User: The target is an alkylhydroperoxidase, and the binder is a nanobody. Where do they meet?

Target sequence: MYLKTVSDDEATGELAEVYEAERSDMGAVMNATRSLSARPDLAAPVEALLHQLRDGFSLGLEAFRMITLVVAKNVPSSYCSHVYFRGLSRFTGREKALAIQKDHRSAGLSEREVAMLDYAEQIAVDASRIDETHIERLRGVGFSDLEIADIAYAASFRSFLSRYFDAVGATAEPEFLDADEAVRATLSVGKA

Starting nanobody: QVQLQESGGGLVQAGGSLRLSCAASGTDISDSRTGWYRQAPGKEREFVAAIGILGGTKYADSVKGRFTISRDNAKNTVYLQMNSLKPEDTAVYYCAVKESRWFSSPRPTYWGQGTQVTVSS

Predicted starting complex, target first:
């Protein structure tokens, strides 16, 4: 962590509530969450947006995790890649999650899933190149405008978080690093 | 389907020790908050101890310094080491697993069937 953050003992108000909820859920405050406290008044709004987006995600949690992992690779973000490889692996198993991370176009996904992840990838790399043909493709494989908006929110918000975490020096907790050295190396797509 | 199998309960003299185990299947405890609750006859179930994904632990005041929660992720098992046991510790002890918000939605709490601990004076 490159910046001063708020410790557990120093936290007050909404920040203290965020910290307590995360300790209750995770057993400690995540490094990512603590990094948000470098600007203390923004930690709760950012966490609330993440929770609302994820919990209400129109395409479900598995799709949310696929988007997150593909975006993390392309920002790039090692931290988010390590954490969300674990998250996606719960749905697909480790081999498929790794295949998606390496190349989602060659991981046995449906045309609909590939279209979703191509769009999310383009948002992470350079959203200025998105035009109506990208939207037409997504509609053509059956996504509603609400679903497309959710993909765009998920990809853009992950890009925001991944960039902020690296900008302020948040690093993955040891508990999220895979036991297999080759997998850890593959997921270390950005900062060591 | 999530299943939790407690073991290690029994009868022990006051001042003695027991180690409870809870073997999980159908879920990965490394992705979950896991813990122990207990229920004495005629009383409500109460919190005893928990361990989170990041290894942080929490204990009820009545057991701090005497009980230690731990886990072995490779065996998918959580443990409760109970030392300096008192008659007041007599209860059925239940294992509980709640998957983290990071990995699951919805997030039900799964419960074991319980194991009896009896501490004689």
């Amino acid at each position: 962590m490159y910046l001063k953050t708020v410790s557990d003992d120093e936290a007050t108000g909404e920040l203290a509530e965020v910290y307590e909820a995360e300790r209750s859920d995770m057993g400690a405050v995540m490094n990512a969450t603590r990094s948000l406290s470098a600007r203390p008044d923004l930690a709760a709004p950012v966490e609330a947006l993440l929770h609302q987006l994820r919990d209400g995600f129109s395409l479900g949690l598995e799709a949310f995790r696929m988007i997150t992992l593909v975006v993390a690779k392309n920002v790039p973000s090692s931290y988010c890649s390590h954490v969300y490889f674990r998250g996606l692996s719960r749905f697909t198993g480790r081999e498929k999650a790794l295949a998606i991370q390496k190349d989602h176009r060659s991981a046995g996904l449906s045309e609909r899933e590939v279209a979703m992840l191509d769009y999310a990838e383009q948002i992470a790399v350079d959203a200025s190149r998105i035009d109506e043909t990208h939207i037409e493709r997504l509609r053509g494989v059956g996504f509603s405008d609400l679903e497309i908006a959710d993909i765009a929110y998920a990809a853009s918000f992950r890009s925001f978080l991944s960039r902020y975490f690296d900008a302020v020096g948040a690093t993955a907790e040891p508990e999220f690093l895979d036991a297999d050295e080759a997998v850890r190396a593959t997921l270390s797509v950005g900062k060591a | 389907q999530v299943q939790l199998q407690e073991s290690g309960g029994g009868l022990v003299q006051a001042g003695g020790s027991l180690r409870l185990s809870c073997a999980a299947s159908g879920t990965d405890i490394s992705d979950s908050r896991t813990g122990w609750y207990r229920q004495a006859p005629g009383k409500e179930r109460e919190f005893v101890a928990a361990i989170g994904i990041l290894g942080g632990t929490k204990y009820a005041d009545s057991v701090k310094g005497r009980f230690t929660i731990s886990r072995d992720n490779a065996k998918n098992t959580v443990y409760l080491q109970m030392n300096s046991l008192k008659p007041e510790d007599t209860a059925v002890y239940y294992c509980a697993v709640k998957e983290s918000r990071w990995f699951s939605s919805p997030r039900p709490t799964y419960w074991g069937q319980g194991t009896q601990v009896t501490v004689s004076s």

Model: At a mostly helical site. The target offers a stretch from S24 to M30, hydrophobic residues including M26, V83, Y84 and F176, and the basic R86 and R90. All three nanobody CDRs reach it. Numbering runs sequentially along each chain, not by an antibody scheme. Every structure and outcome here is a computed prediction, with no experimental measurement behind it.

User: What does F103Y do in the first round?

Model: It is expected to reduce affinity sharply. Binder F103, in CDR3, lies against target R86, G87, R90 and F176. With tyrosine, no reliable binding pose emerges. The only addition is a hydroxyl, which suggests a snug spot with little room for a polar tip.

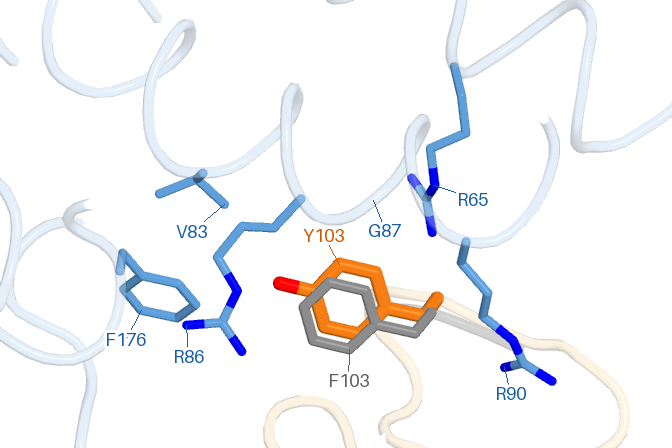
F103Y near target R86, G87, R90 and F176, with the old side chain gray, the new one orange and target residues blue. Throughout, dashed lines are the polar contacts of just the one model drawn; the description keeps to bonds found in a majority of the models.

User: And G52Y, in CDR2?

Model: This substitution is expected to enhance affinity. Glycine only grazes target M26 and G27, whereas tyrosine rests against both and S24. Filling that space apparently outweighs losing binder D31's packing on target R90 and binder I53's backbone hydrogen bond to target M26. The G52Y variant becomes the parent sequence, the base for further substitutions.

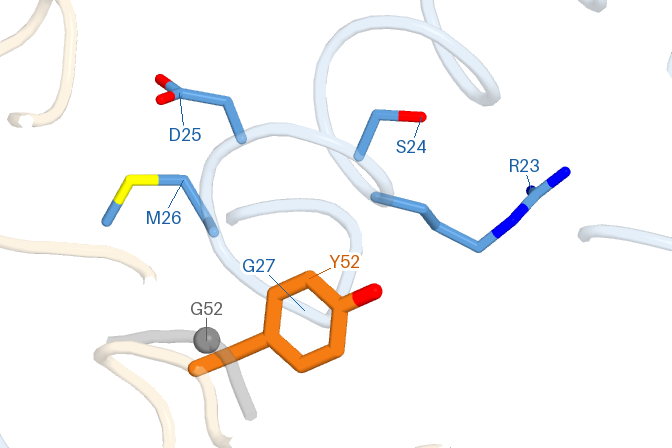
G52Y beside target S24, M26 and G27.

User: What about W102A/F103H?

Model: Predicted affinity falls. Binder W102 nestles among target M26, M30, V83 and Y84, its backbone hydrogen-bonded to R65. Alanine merely brushes target D55, while histidine leaves F103's site and skims target A21, D25 and H51. The pose shifts, probably because CDR3 gives up so much hydrophobic surface, and the pair is dropped.

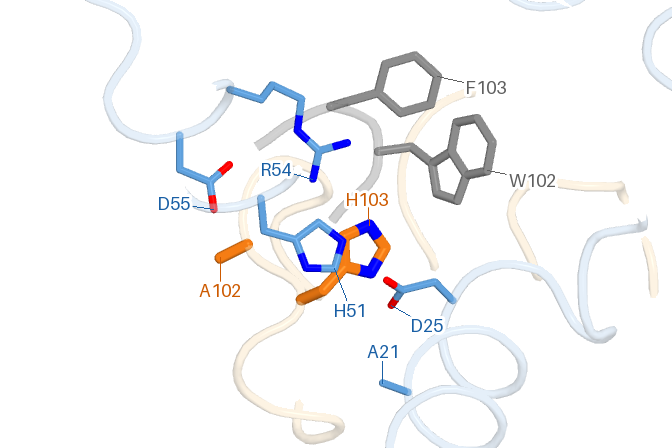
W102A/F103H near target A21, D25, H51 and D55, with the old binder laid onto the new pose.

User: How does Y52F/F103V fare?

Model: A large reduction in affinity is expected. Binder F52 keeps tyrosine's contacts with target S24, M26 and G27, but V103 leaves the ring's site and only grazes target A21. The pose shifts, and binder D31 loses its salt bridge to target R86. Valine looks the likelier cause, though the substitutions are not separated.

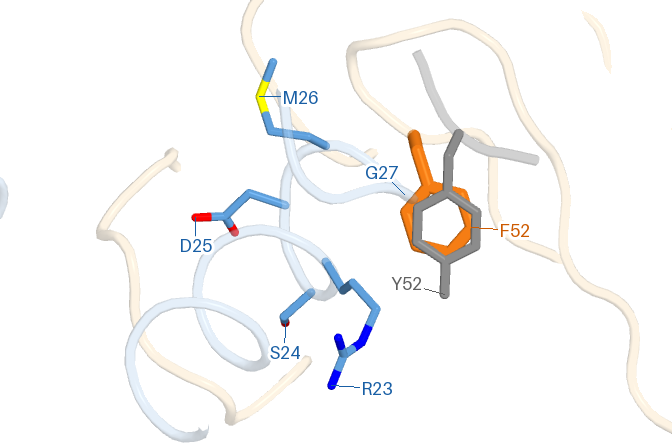
Y52F beside target S24, M26 and G27.

User: And Y52Q alone?

Model: It too is expected to reduce affinity greatly, and no dependable pose is found. Flexible, polar glutamine is presumably a poor replacement for a flat ring against target S24, M26 and G27. The parent sequence keeps Y52.

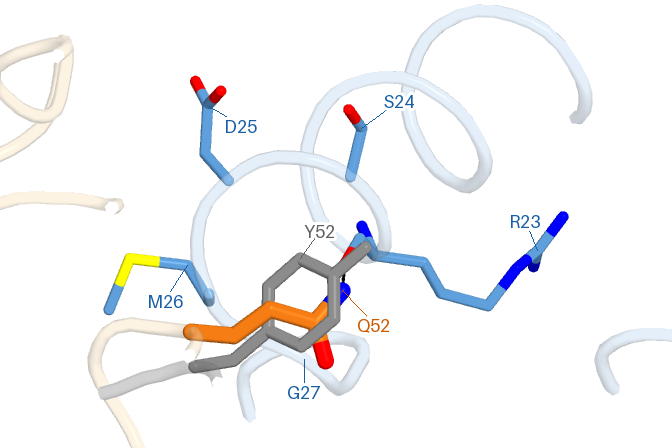
Y52Q with target S24, M26 and G27.

User: What happens with G55A/F103Y?

Model: Affinity is expected to decline. In CDR2, glycine skims target E175, and alanine adds just a light touch on G27. Binder Y103 sits against target G87 and R90, giving up phenylalanine's packing on R86 and F176, while binder W102 trades target Y84 for F176. The hydroxyl may unsettle this cluster, consistent with round one.

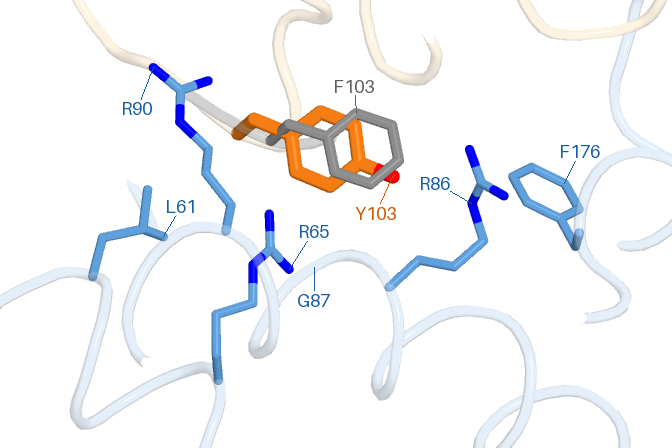
F103Y among target R86, G87, R90 and F176.

User: What does R33Y/F103I bring?

Model: A steep drop in expected affinity, with no credible pose. Binder R33, in CDR1, only lightly touches target S24 and D25 in the parent sequence. Tyrosine removes a positive charge near that aspartate, and branched isoleucine may not reproduce F103's flat face against target G87. Either could be responsible.

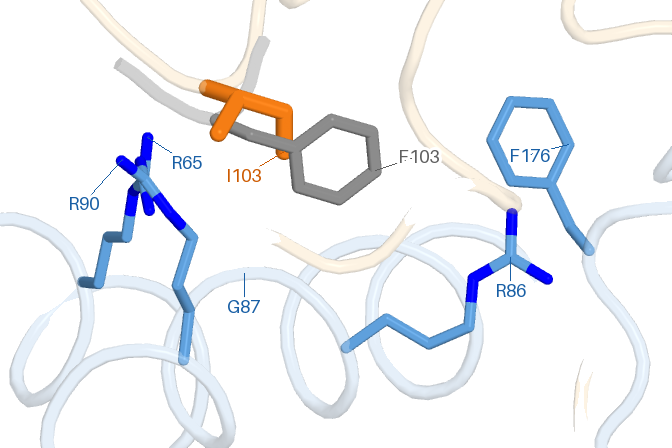
F103I near target R86, G87, R90 and F176.

User: How about G55D/S104F?

Model: The pair is expected to reduce affinity. Binder D55 swaps glycine's faint contact with target E175 for salt bridges to R86 and R90. Binder F104 lies against target A48, where serine only brushed L61. These contacts look attractive, but they belong to a different pose, so they do not simply add to the existing interface.

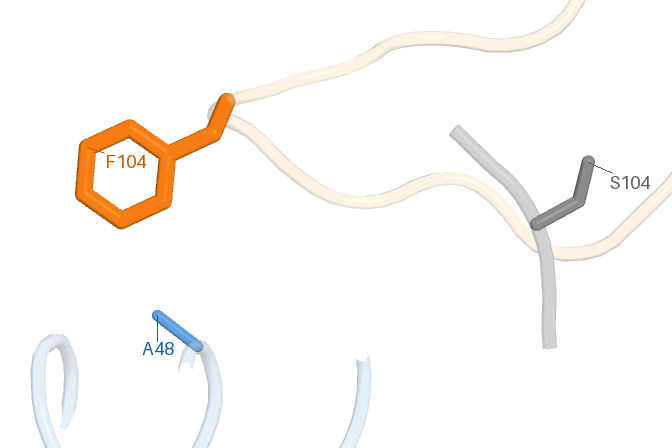
S104F beside target A48, with the old binder laid onto the new pose.

User: And T27Y/R101K?

Model: Weaker binding is predicted. In the parent sequence, binder R101 in CDR3 forms salt bridges with target E22 and E47, hydrogen-bonds to H51 and reaches D25 through its backbone. Lysine only grazes target D25 and D55, and binder W102 loses target M26, V83 and Y84. In CDR1, Y27 finds no lasting contact where threonine skimmed target R90. Arginine's broad guanidinium may help position CDR3 in ways lysine cannot.

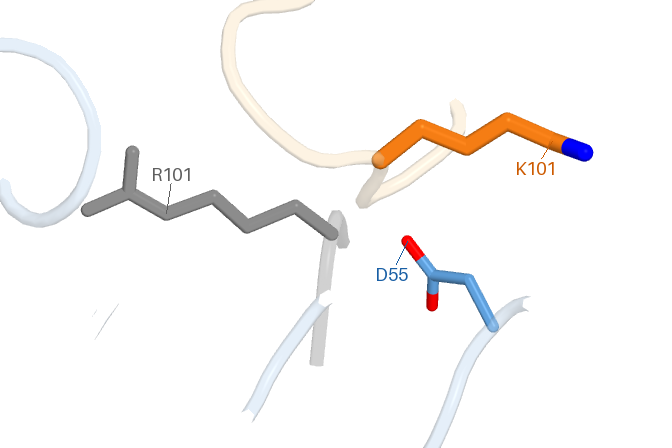
R101K near target D55, with the old binder laid onto the new pose.

User: What follows from I53W/S100G?

Model: Expected affinity falls heavily, and no pose can be trusted. Binder I53 rests on target M26, and binder S100 hydrogen-bonds to target D25. Tryptophan may crowd the first contact, while glycine removes a hydroxyl and could loosen CDR3. Their separate effects are unknown.

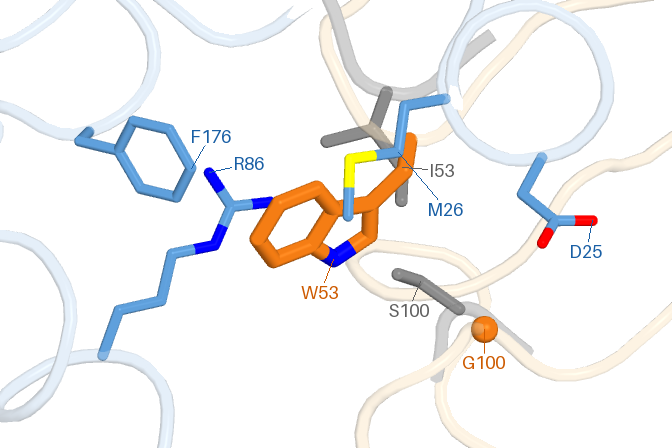
I53W/S100G near target D25, M26, R86 and F176.

User: What does G55H do?

Model: It is expected to leave affinity essentially unchanged. Histidine packs against and hydrogen-bonds to target E175, which glycine hardly reaches. Such a bond may merely replace bonds to water. The parent sequence keeps G55.

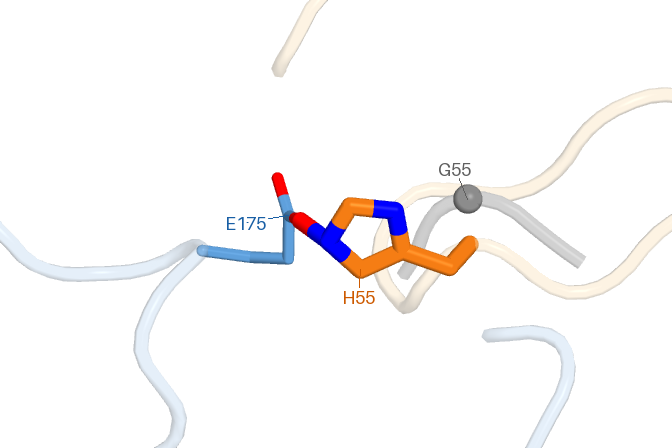
G55H beside target E175.

User: And T27A/R101K?

Model: This combination is expected to reduce affinity. Binder A27 loses threonine's slight contact with target R90. Binder K101 only brushes target D55, arginine's links to E22, E47, D25 and H51 vanish, and the nanobody binds in another pose. Similar losses with different residues at 27 cast suspicion on the shared lysine.

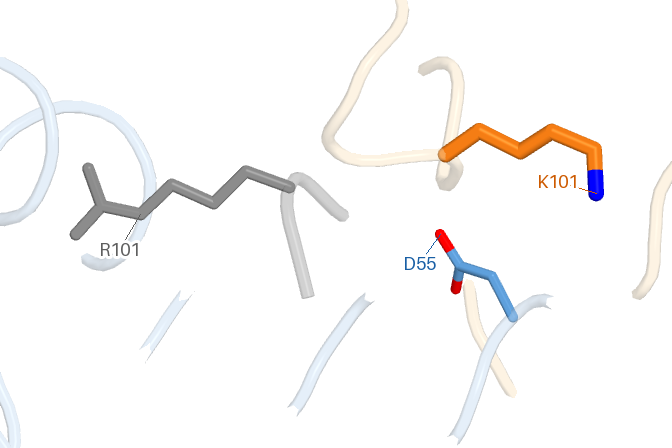
R101K and target D55, with the old binder laid onto the new pose.

User: What about L54V/R101K?

Model: The predicted loss of affinity is large, with no convincing pose. Binder L54, in CDR2, tucks among target M26, A28, M30, E173, E175 and F176, and its backbone pairs with that of M26. Shorter valine may underfill this pocket, compounding the likely cost of lysine at 101.

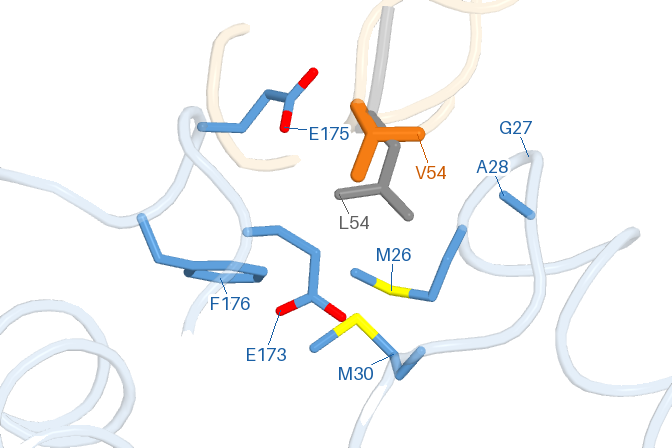
L54V among target M26, A28, M30 and F176, with the variant laid onto the earlier design's pose.

User: And L54Y/W102R?

Model: Affinity is expected to suffer severely, and again no pose is reliable. Tyrosine may be too bulky for binder L54's pocket, while arginine would put a charge where W102 meets target M26, M30, V83 and Y84. Both hydrophobic contacts change together, so neither can take sole blame.

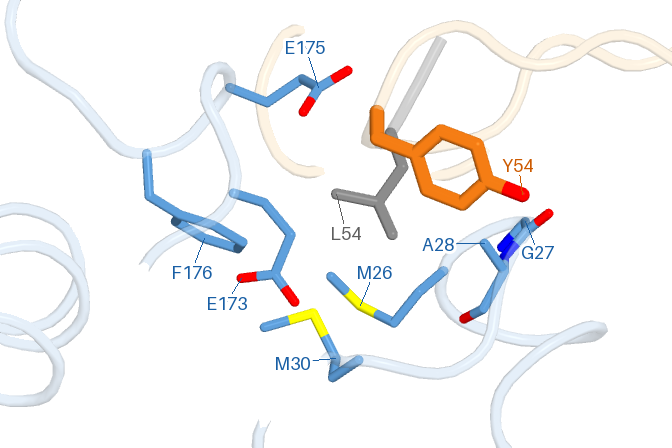
L54Y among target M26, A28, M30 and F176, with the variant laid onto the earlier design's pose.

User: How does F103L/R107F turn out?

Model: Reduced affinity is the prediction. Binder L103 makes only glancing contacts, including with target R86, G87 and R90, where phenylalanine packed against R86, G87 and F176. Binder F107, in CDR3, loses arginine's salt bridge to target D25 and finds no steady partner. Both losses plausibly contribute.

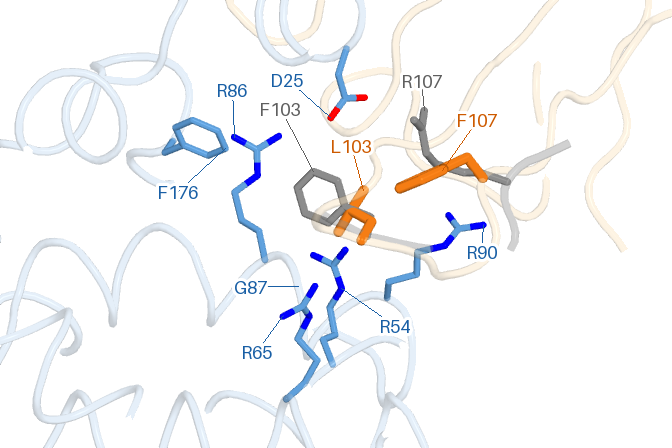
F103L/R107F near target D25, R86, G87 and F176.

User: What does D31N/S104G do?

Model: It is expected to enhance affinity. In CDR1, binder N31 replaces aspartate's salt bridge to target R86 with a hydrogen bond, and G104 gives up serine's light touch on target L61. Binder L54 also loses its packing on target M30, and binder R101 its packing on target H51. These contacts do not explain the gain, though glycine might let CDR3 bend more comfortably. Both substitutions enter the parent sequence.

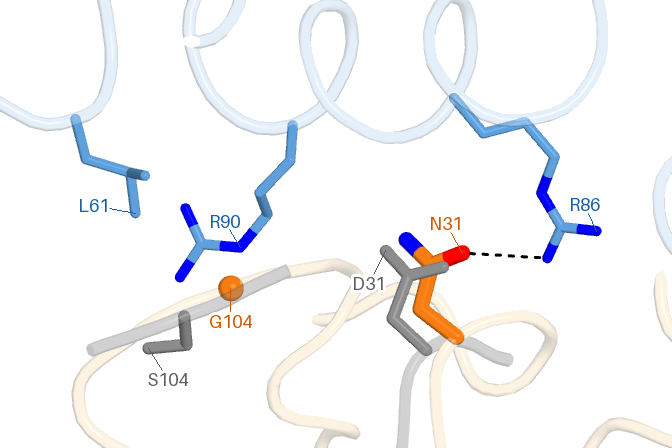
D31N/S104G near target L61, R86 and R90.

User: And R33K/W102L?

Model: Expected affinity rises. Binder K33 hydrogen-bonds to the backbone of target S24, which arginine only grazed in the parent sequence. Binder L102 keeps tryptophan's packing on target M26, M30, V83 and Y84 and its backbone bond to R65, and adds F176. The pocket thus seems to accept a smaller hydrophobic side chain, although the gain cannot be assigned to either substitution. Both are kept.

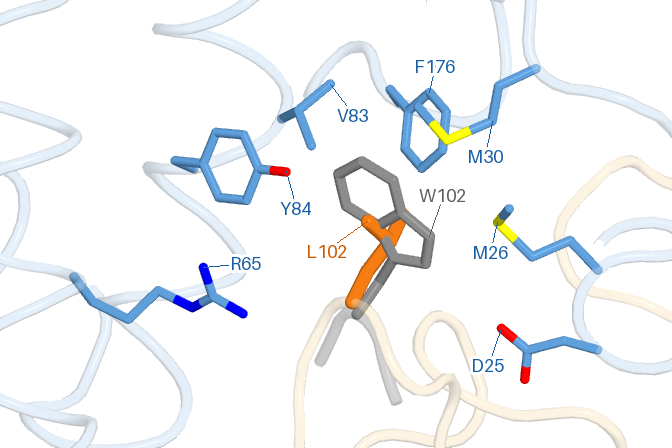
W102L among target M26, M30, V83, Y84 and F176.

User: Which design is best overall?

Model: The one carrying D31N/R33K/G52Y/W102L/S104G. Its modelled interface is confident, and its expected affinity is far higher than the starting nanobody's.

Final sequence: QVQLQESGGGLVQAGGSLRLSCAASGTDISNSKTGWYRQAPGKEREFVAAIYILGGTKYADSVKGRFTISRDNAKNTVYLQMNSLKPEDTAVYYCAVKESRLFGSPRPTYWGQGTQVTVSS

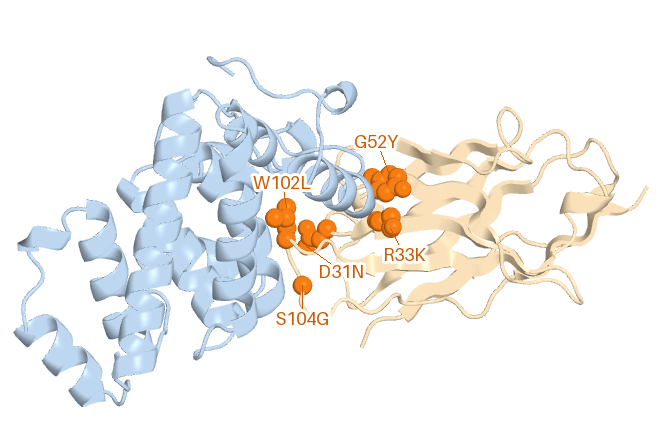
The whole final complex, with the target pale blue, the binder pale orange and side chains that differ from the start as orange spheres.

User: So what does this target want from a binder?

Model: The predictions favor a hydrophobic core around target M26 and F176. On the binder, that means an aromatic ring at 52 over target M26 and G27, leucine at 54, a sizeable nonpolar residue such as leucine at 102, and phenylalanine at 103 against target R86, G87 and F176.

They also favor polar partners around that core. Binder S100, R107 and the backbone of R101 engage target D25, and binder K33 reaches target S24. Binder N31 and the backbone of S30 hydrogen-bond to target R86, while binder E99 pairs with target R90.

The clearest substitutions to avoid are tyrosine at 103 and glutamine at 52, each predicted to be very costly alone. Evidence from paired substitutions also argues, less firmly, against other replacements at 103, lysine at 101, valine or tyrosine at 54, and alanine or arginine at 102. Extra contacts at 55 bring no predicted gain, and the predictions favor filling space within the existing pose over forming new bonds in a different one.